The target was the transcription elongation factor GreA/GreB C-terminal domain-containing protein from Thalassotalea.

Target sequence: MDISQKKTVKQALLVQLANALEAAKQAAKNAHLAAIDDQSVAETQYDTLAIEASYLAEGHSRRVNELSLAMSQVSNLIIEPHHTIAMASLIQLASQEHHYFISPAGGGLTIKADIQTTIIITPSSPIGAALMGKEEGDEVIVSIGENNMHDEIISIV

Starting binder: SIDYEERIKRAQAVKKEDGSLVFTVNGKEYELTPEQQLLFDPPEVVDGKEVYEQFFEESQLSVYLLVDKNGKIQVGVEDLSKYQ

A model of the two together, with the target as the first chain:
């Protein structure tokens, strides 16, 4: 792992967030237009459809706001070498073929760059919280409910 | 804070021996491996339950993992797929 891989992961993450943002904007617009169209019919049946469309428009609009913030947070990340896991660290664990990237947003997204897969994790997720502040050679033990994971940190950048 | 209890539907989830969760939404089956579950963000702790959330772009579902004090996980879903 090297610093150029971190820069590539950040850029690919921004592209994925930008694509998701445009999709959410379109979905919010589509739901809003559906709500307005139903108002012109003025029937009880159509009022129910307009209410449903309005709820979905609100849901997608909330996604738009979250993704806009996410893009700002990710674009402001400082990309530099790390020896202690922190925000914007790129991490390799002993039992996993993929890498992890610590990001303020986009948790769960998968970045495929070159031949390497990187999974985006947030510091507040179970795996992210267990990794923050750790160093190369440290063990990581993490759980959610009854599920447990035990691994070792072999590389950080 | 979003009141997830008003906006979600509980999904019947089957826990496999490896800890994977399998559930159905609108006739389609989904699976979350233990590794995938560890990626979820907790929005808050409510009434002794830890609540974890992740949005899935391909399906347009918000999936919630509700973990009680005994470690039992329930699945909730908010479906935003209409008007894609």

All structures and outcomes below were computed rather than measured, and real binding may differ.

## Mutant 1

With binder Leu38 to Gln, Leu39 to Gln, Phe55 to His and Asp79 to Trp, predicted affinity fell sharply, so the starting design remained the current lead. In the binder's second helix, Leu38 had rested against target Val142, Ser143, Ile144 and Met149; of these, Gln38 kept only Val142. A polar amide probably suited this greasy patch poorly, although the other replacements may have contributed.

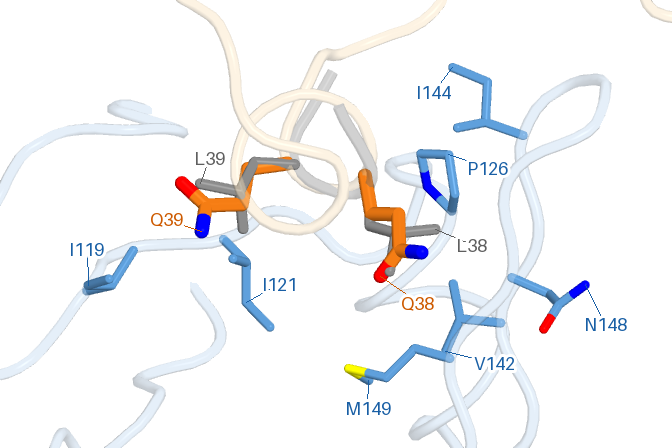
Leu38 to Gln and Leu39 to Gln (old side chains gray, new orange), with target residues including Ile119, Val142 and Met149 in blue. The close-ups each come from a single predicted structure, whose polar contacts are dashed; the description keeps to bonds found in a majority of the models.

## Mutant 2

For Leu38 to Phe and Pro42 to Leu, modelled binding got better, and this mutant became the current lead. Phe38 preserved leucine's contacts, including a backbone hydrogen bond with target Ile127, and extended its packing to target Pro126, Ile127, Asn147 and Asn148. In the following loop, Leu42 formed a backbone hydrogen bond to target Ser124. Either replacement could explain the gain.

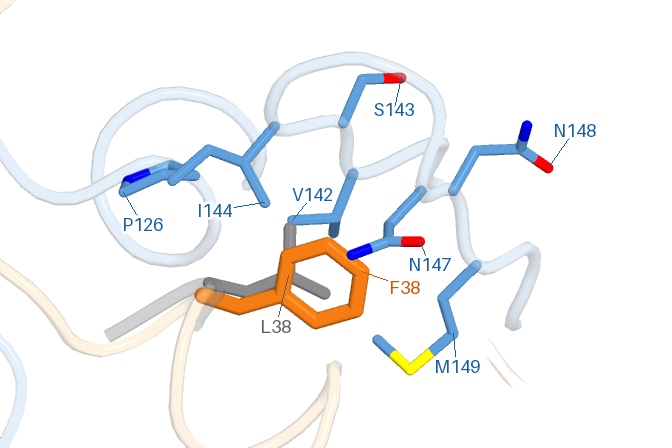
Leu38 to Phe, with target Pro126, Val142, Ile144 and Met149.

## Mutant 3

Per the model, Phe38 to Val and Glu78 to Gln probably left affinity unaltered, and neither was kept. Val38 covered less of the target but still met its hydrophobic residues Pro126, Ile127, Val142, Ile144 and Met149. Gln78 gave up a salt bridge to target Arg62, which appeared dispensable.

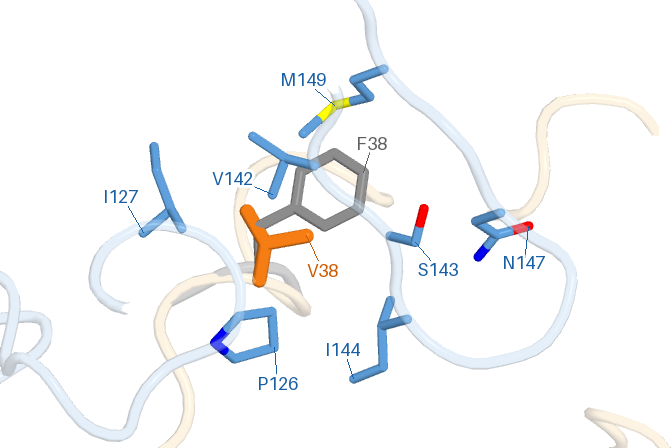
Phe38 to Val, with target Pro126, Ile127, Val142 and Ile144.

## Mutant 4

With Arg7 to Leu, Phe38 to Leu, Leu42 to Tyr and Glu57 to Asp, predicted affinity stayed about where it was, and the current lead stood. Leu38 made fewer contacts than phenylalanine, but removing Arg7 may have compensated by easing repulsion from target Arg62. Tyr42 still bonded to target Ser124 through its backbone, and Asp57 preserved a salt bridge to target Arg63.

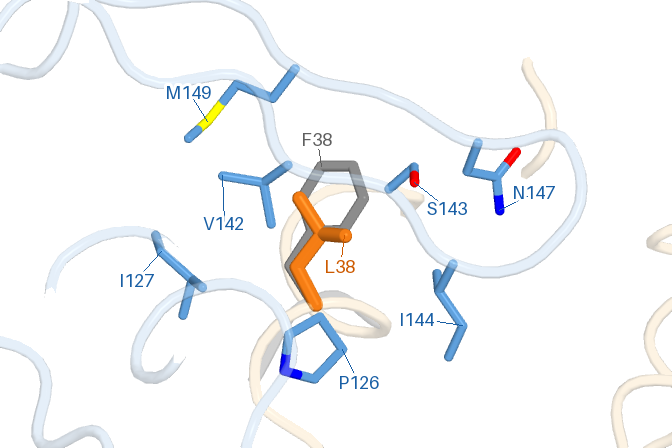
Phe38 to Leu, with target Ile127, Val142, Ile144 and Met149.

## Mutant 5

When it came to Gly19 to Ala and Phe40 to Met, computed binding got much worse, and both were discarded. Ala19, on the binder's second strand, touched target Asn147 but lost glycine's backbone hydrogen bond to it. Residue 40 only grazed target Ser125 and Pro126 in either form, so its contacts did not explain the drop.

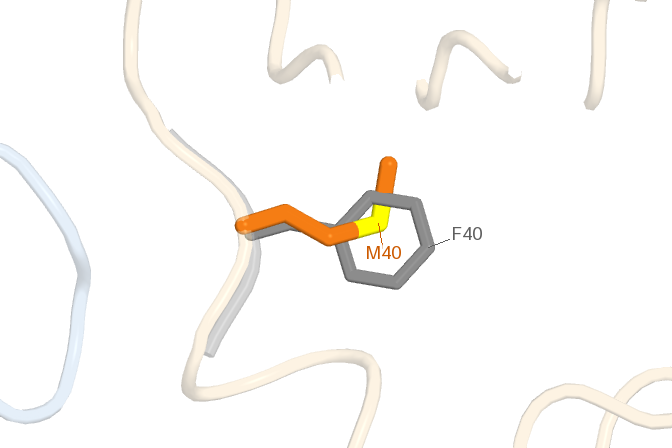
Phe40 to Met, with no target residue near enough to draw.

## Mutant 6

Per the model, Asp41 to Leu and Phe55 to Ser probably lowered affinity greatly, and the pair was rejected. The mutant could not be placed reliably on the target. In the current lead, loop residue Asp41 hydrogen-bonded to target Thr122, and strand residue Phe55 lay against target Arg63. Leucine's side chain cannot form that bond, and serine offers little packing surface, so either may have hurt.

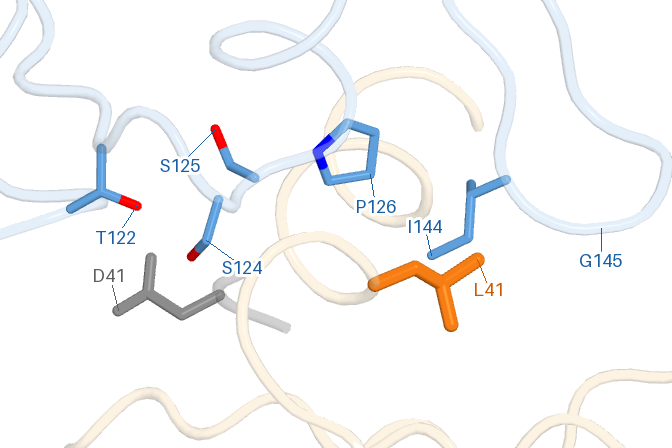
Asp41 to Leu, overlaid on the earlier design's pose, with target Thr122 and Ser124.

## Mutant 7

With Phe55 to Glu and Tyr83 to Ile, expected affinity fell steeply, and neither was retained. Glu55 traded packing against target Arg63 for a likely repulsion from target Glu66. Near the binder's C-terminus, Tyr83 had nestled among target helix residues Asn30, Ala31, Ala34, Ala53 and Leu56, whereas the shorter Ile83 reached only Leu56.

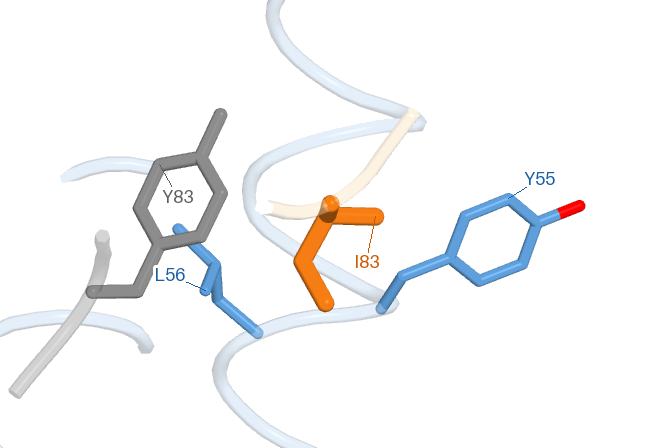
Tyr83 to Ile, with the old binder overlaid on the new pose beside target Tyr55 and Leu56.

## Mutant 8

For Glu6 to Tyr and Leu39 to Ala, modelled binding became far worse, leaving the current lead in place. Ala39 made a backbone hydrogen bond with target Gly108 but no longer reached target Ile119. In the binder's first helix, Tyr6 gained contact with target Glu52 and Tyr55. The lost hydrophobic packing may have outweighed these additions.

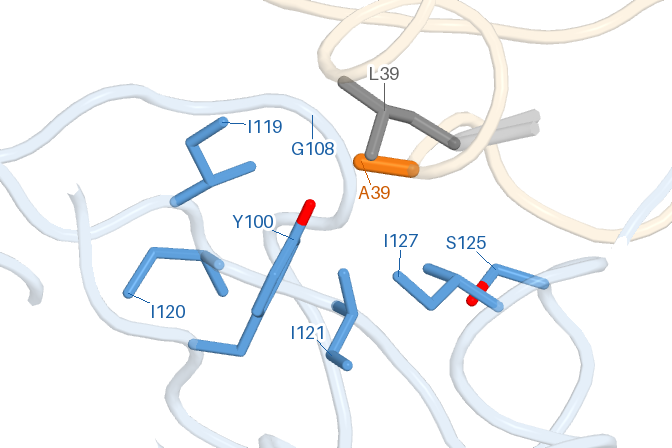
Leu39 to Ala, with target Tyr100, Gly108, Ile119 and Ile121.

## Mutant 9

Per the model, Lys15 to Ser and Lys82 to Leu probably made little difference to affinity, and they were not adopted. The lysines' salt bridges, to target Glu146 and Glu52 respectively, disappeared, while Leu82 still leaned on target Leu56. Salt bridges often add little when water competes for the charges, as it may have here.

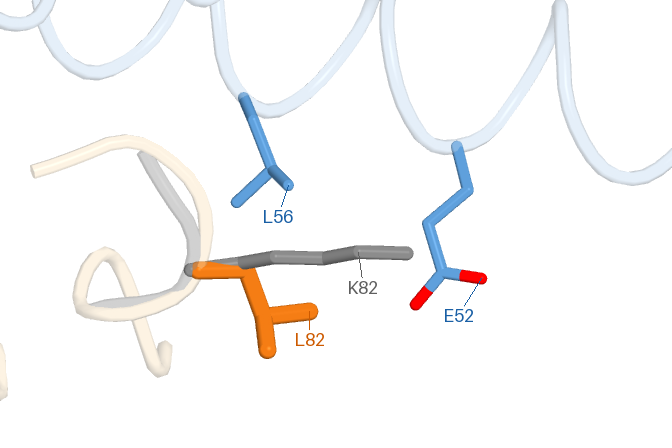
Lys82 to Leu, with target Glu52 and Leu56.

## Mutant 10

With Phe40 to Gln and Asp79 to Thr, predicted affinity dropped far below that of the current lead. Neither original residue had more than brushed the target. Nearby, however, binder Gln37 lost contact with target Ile144, and binder Leu39 with target Gly108. Phe40 may therefore have helped to position the neighbouring helix.

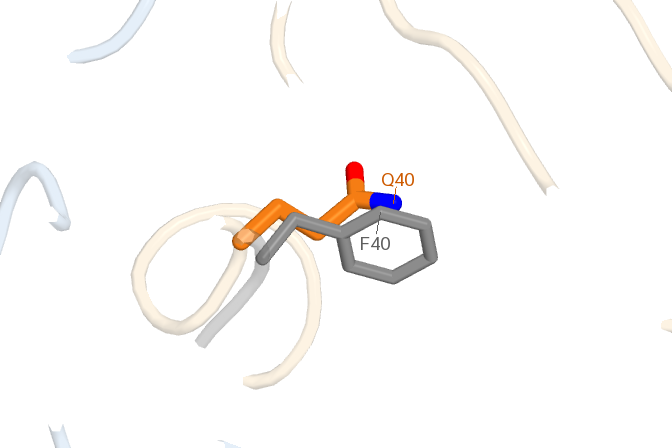
Phe40 to Gln, with no target residue within drawing range.

## Mutant 11

When it came to Arg7 to Ala, Val22 to Ile, Leu32 to Ile and Asp41 to Ser, computed binding improved, and all four entered the current lead. Ala7 gave up contact with target Tyr55 but removed a positive charge near target Arg62. Ser41 kept the hydrogen bond to target Thr122, and binder Glu78 gained one to target Tyr55. The isoleucines, both on strands, had no lasting contact with the target. Reduced repulsion was a plausible cause, but no replacement was tested alone.

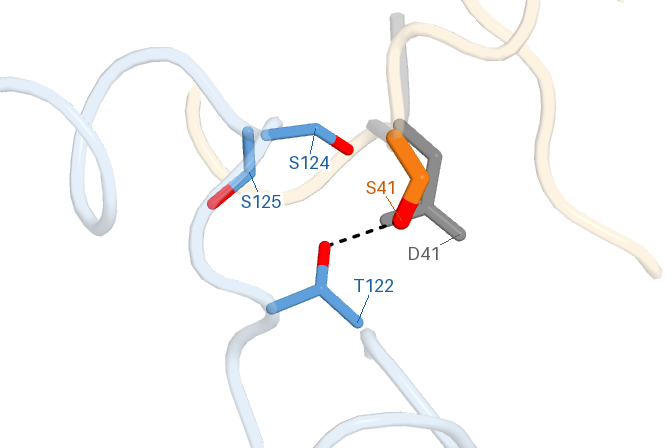
Asp41 to Ser, with target Thr122, Ser124 and Ser125.

## Mutant 12

Per the model, Phe40 to His, Ser41 to Thr, Val67 to Ala and Glu78 to Asp probably weakened binding severely, and all were dropped. No dependable complex emerged. Besides altering the loop at Phe40, the replacements shortened two strand residues: Val67, which had touched target Ile144, and Glu78, which had reached target Tyr55 and Arg62.

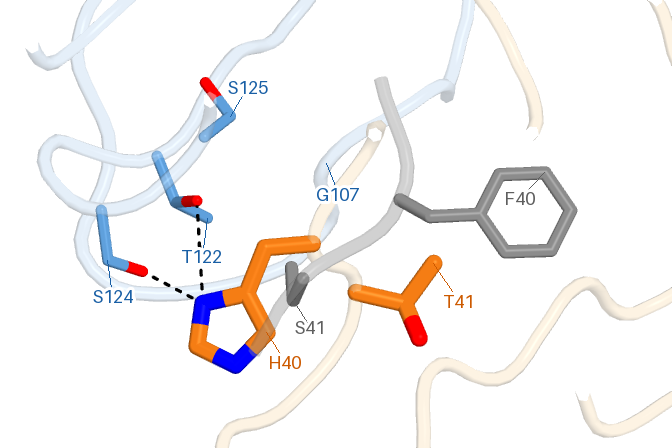
Phe40 to His and Ser41 to Thr, with target Gly107, Thr122, Ser124 and Ser125.

## Mutant 13

With Asp18 to Tyr, Phe55 to Tyr, Glu57 to Arg and Tyr83 to Phe, expected affinity fell heavily, and the current lead stood. The mutant's placement was too uncertain to assign contacts. Reversing the charge of loop residue Glu57, the partner of target Arg63, was one plausible cause.

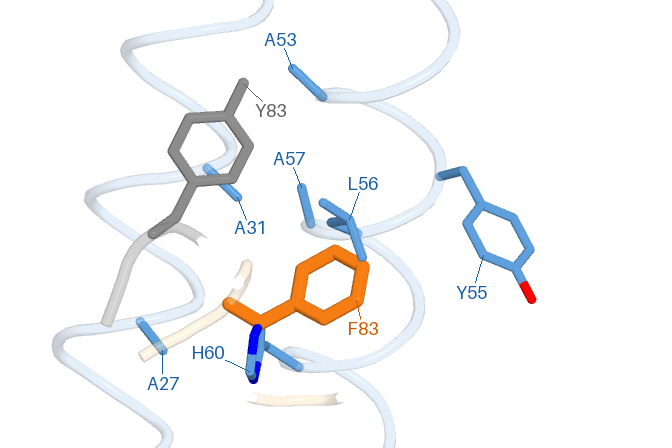
Tyr83 to Phe, overlaid on the earlier design's pose, with target Ala31, Ala53 and Leu56.

## Mutant 14

For Leu39 to Val, Leu42 to Gln, Gln54 to Ile and Glu57 to Asn, predicted binding got much worse, and none was kept. The model found no trustworthy arrangement of the two proteins. Valine may have been too short to reach target Ile119, and neutral asparagine could not form a salt bridge with target Arg63.

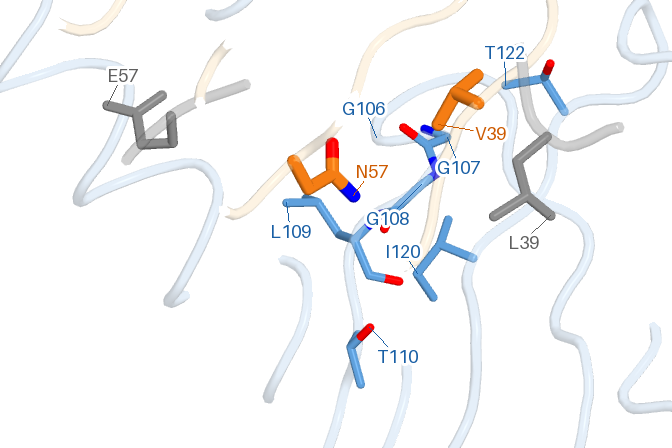
Glu57 to Asn and Leu39 to Val, overlaid on the earlier design's pose, with target Gly107, Gly108 and Thr122.

## Mutant 15

Per the model, Ser1 to Lys, Lys15 to Tyr, Pro34 to Tyr and Phe40 to Lys probably cut affinity sharply, and the mutant was set aside. Its contacts could not be established. Pro34, in the second helix, had sat against target Asn147, and losing it or Phe40 seemed a likelier cause than losing the Lys15 salt bridge, which Mutant 9 had done without.

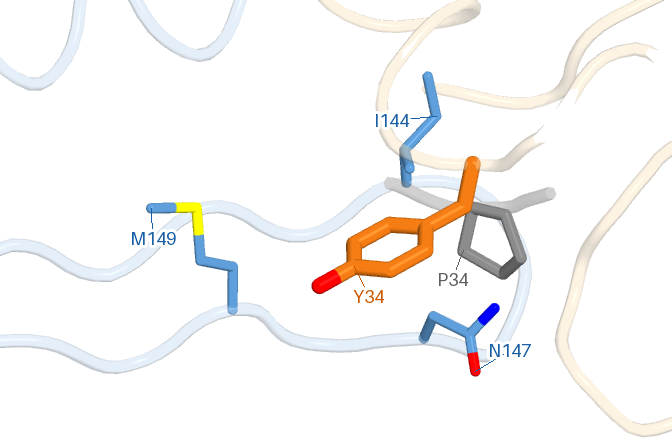
Pro34 to Tyr, with target Ile144, Asn147 and Met149.

## Mutant 16

With Ser41 to Leu and Leu80 to Gln, modelled affinity fell greatly, and both were rejected. Leu41 lost the hydrogen bond to target Thr122. In the binder's tail, Leu80 had rested on target Gly59 and bonded through its backbone to target His60; Gln80 held neither. The pair apparently put a nonpolar side chain at a polar site, and the reverse.

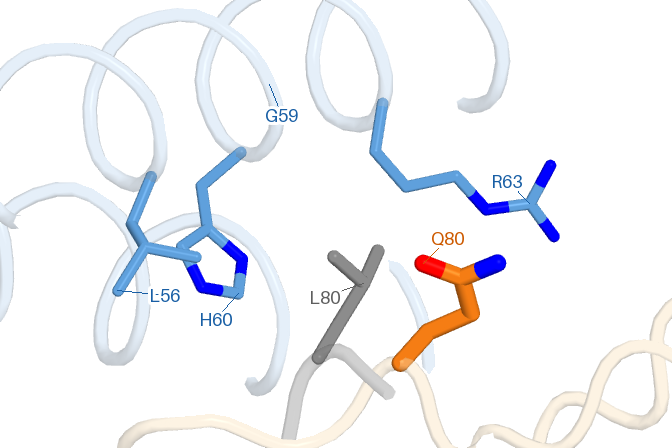
Leu80 to Gln, with target Leu56, Gly59, His60 and Arg63.

## The resulting design

The best design was Mutant 11: SIDYEEAIKRAQAVKKEDGSLIFTVNGKEYEITPEQQFLFSLPEVVDGKEVYEQFFEESQLSVYLLVDKNGKIQVGVEDLSKYQ

It carried Arg7 to Ala, Val22 to Ile, Leu32 to Ile, Leu38 to Phe, Asp41 to Ser and Pro42 to Leu, and was predicted to bind far better than the starting design.

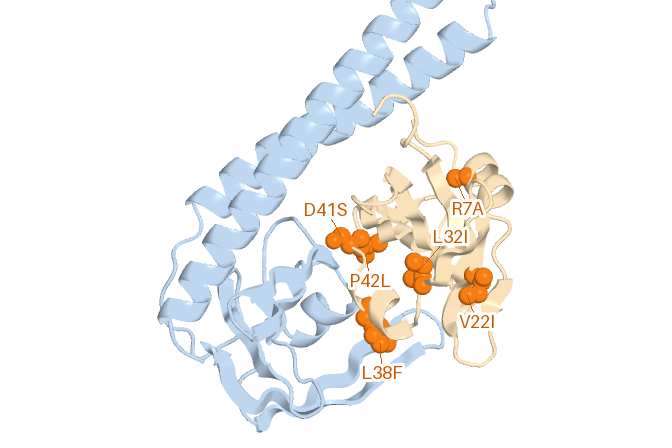
The final complex, with the target pale blue, the binder pale orange and the changed side chains as orange spheres.

Because replacements always came in groups, individual preferences remained inferences. The predictions favored a hydrophobic binder residue 38 against target Val142, Ile144 and Met149: phenylalanine reached furthest, though leucine and valine were tolerated. They also favored Leu39 against target Ile119 and a small hydrogen-bonding residue 41 beside target Thr122. Along the target's helices, they favored binder Phe55 and an acidic residue 57 at target Arg63, with binder Leu80 and Tyr83 anchoring the tail.

They argued against polar or shortened side chains at binder positions 39, 55 and 80, leucine at 41 and, more tentatively, a positive charge near target Arg62. Binder Phe40 was best left alone: despite its scant contact with the target, every mutant that replaced it was predicted to bind far worse.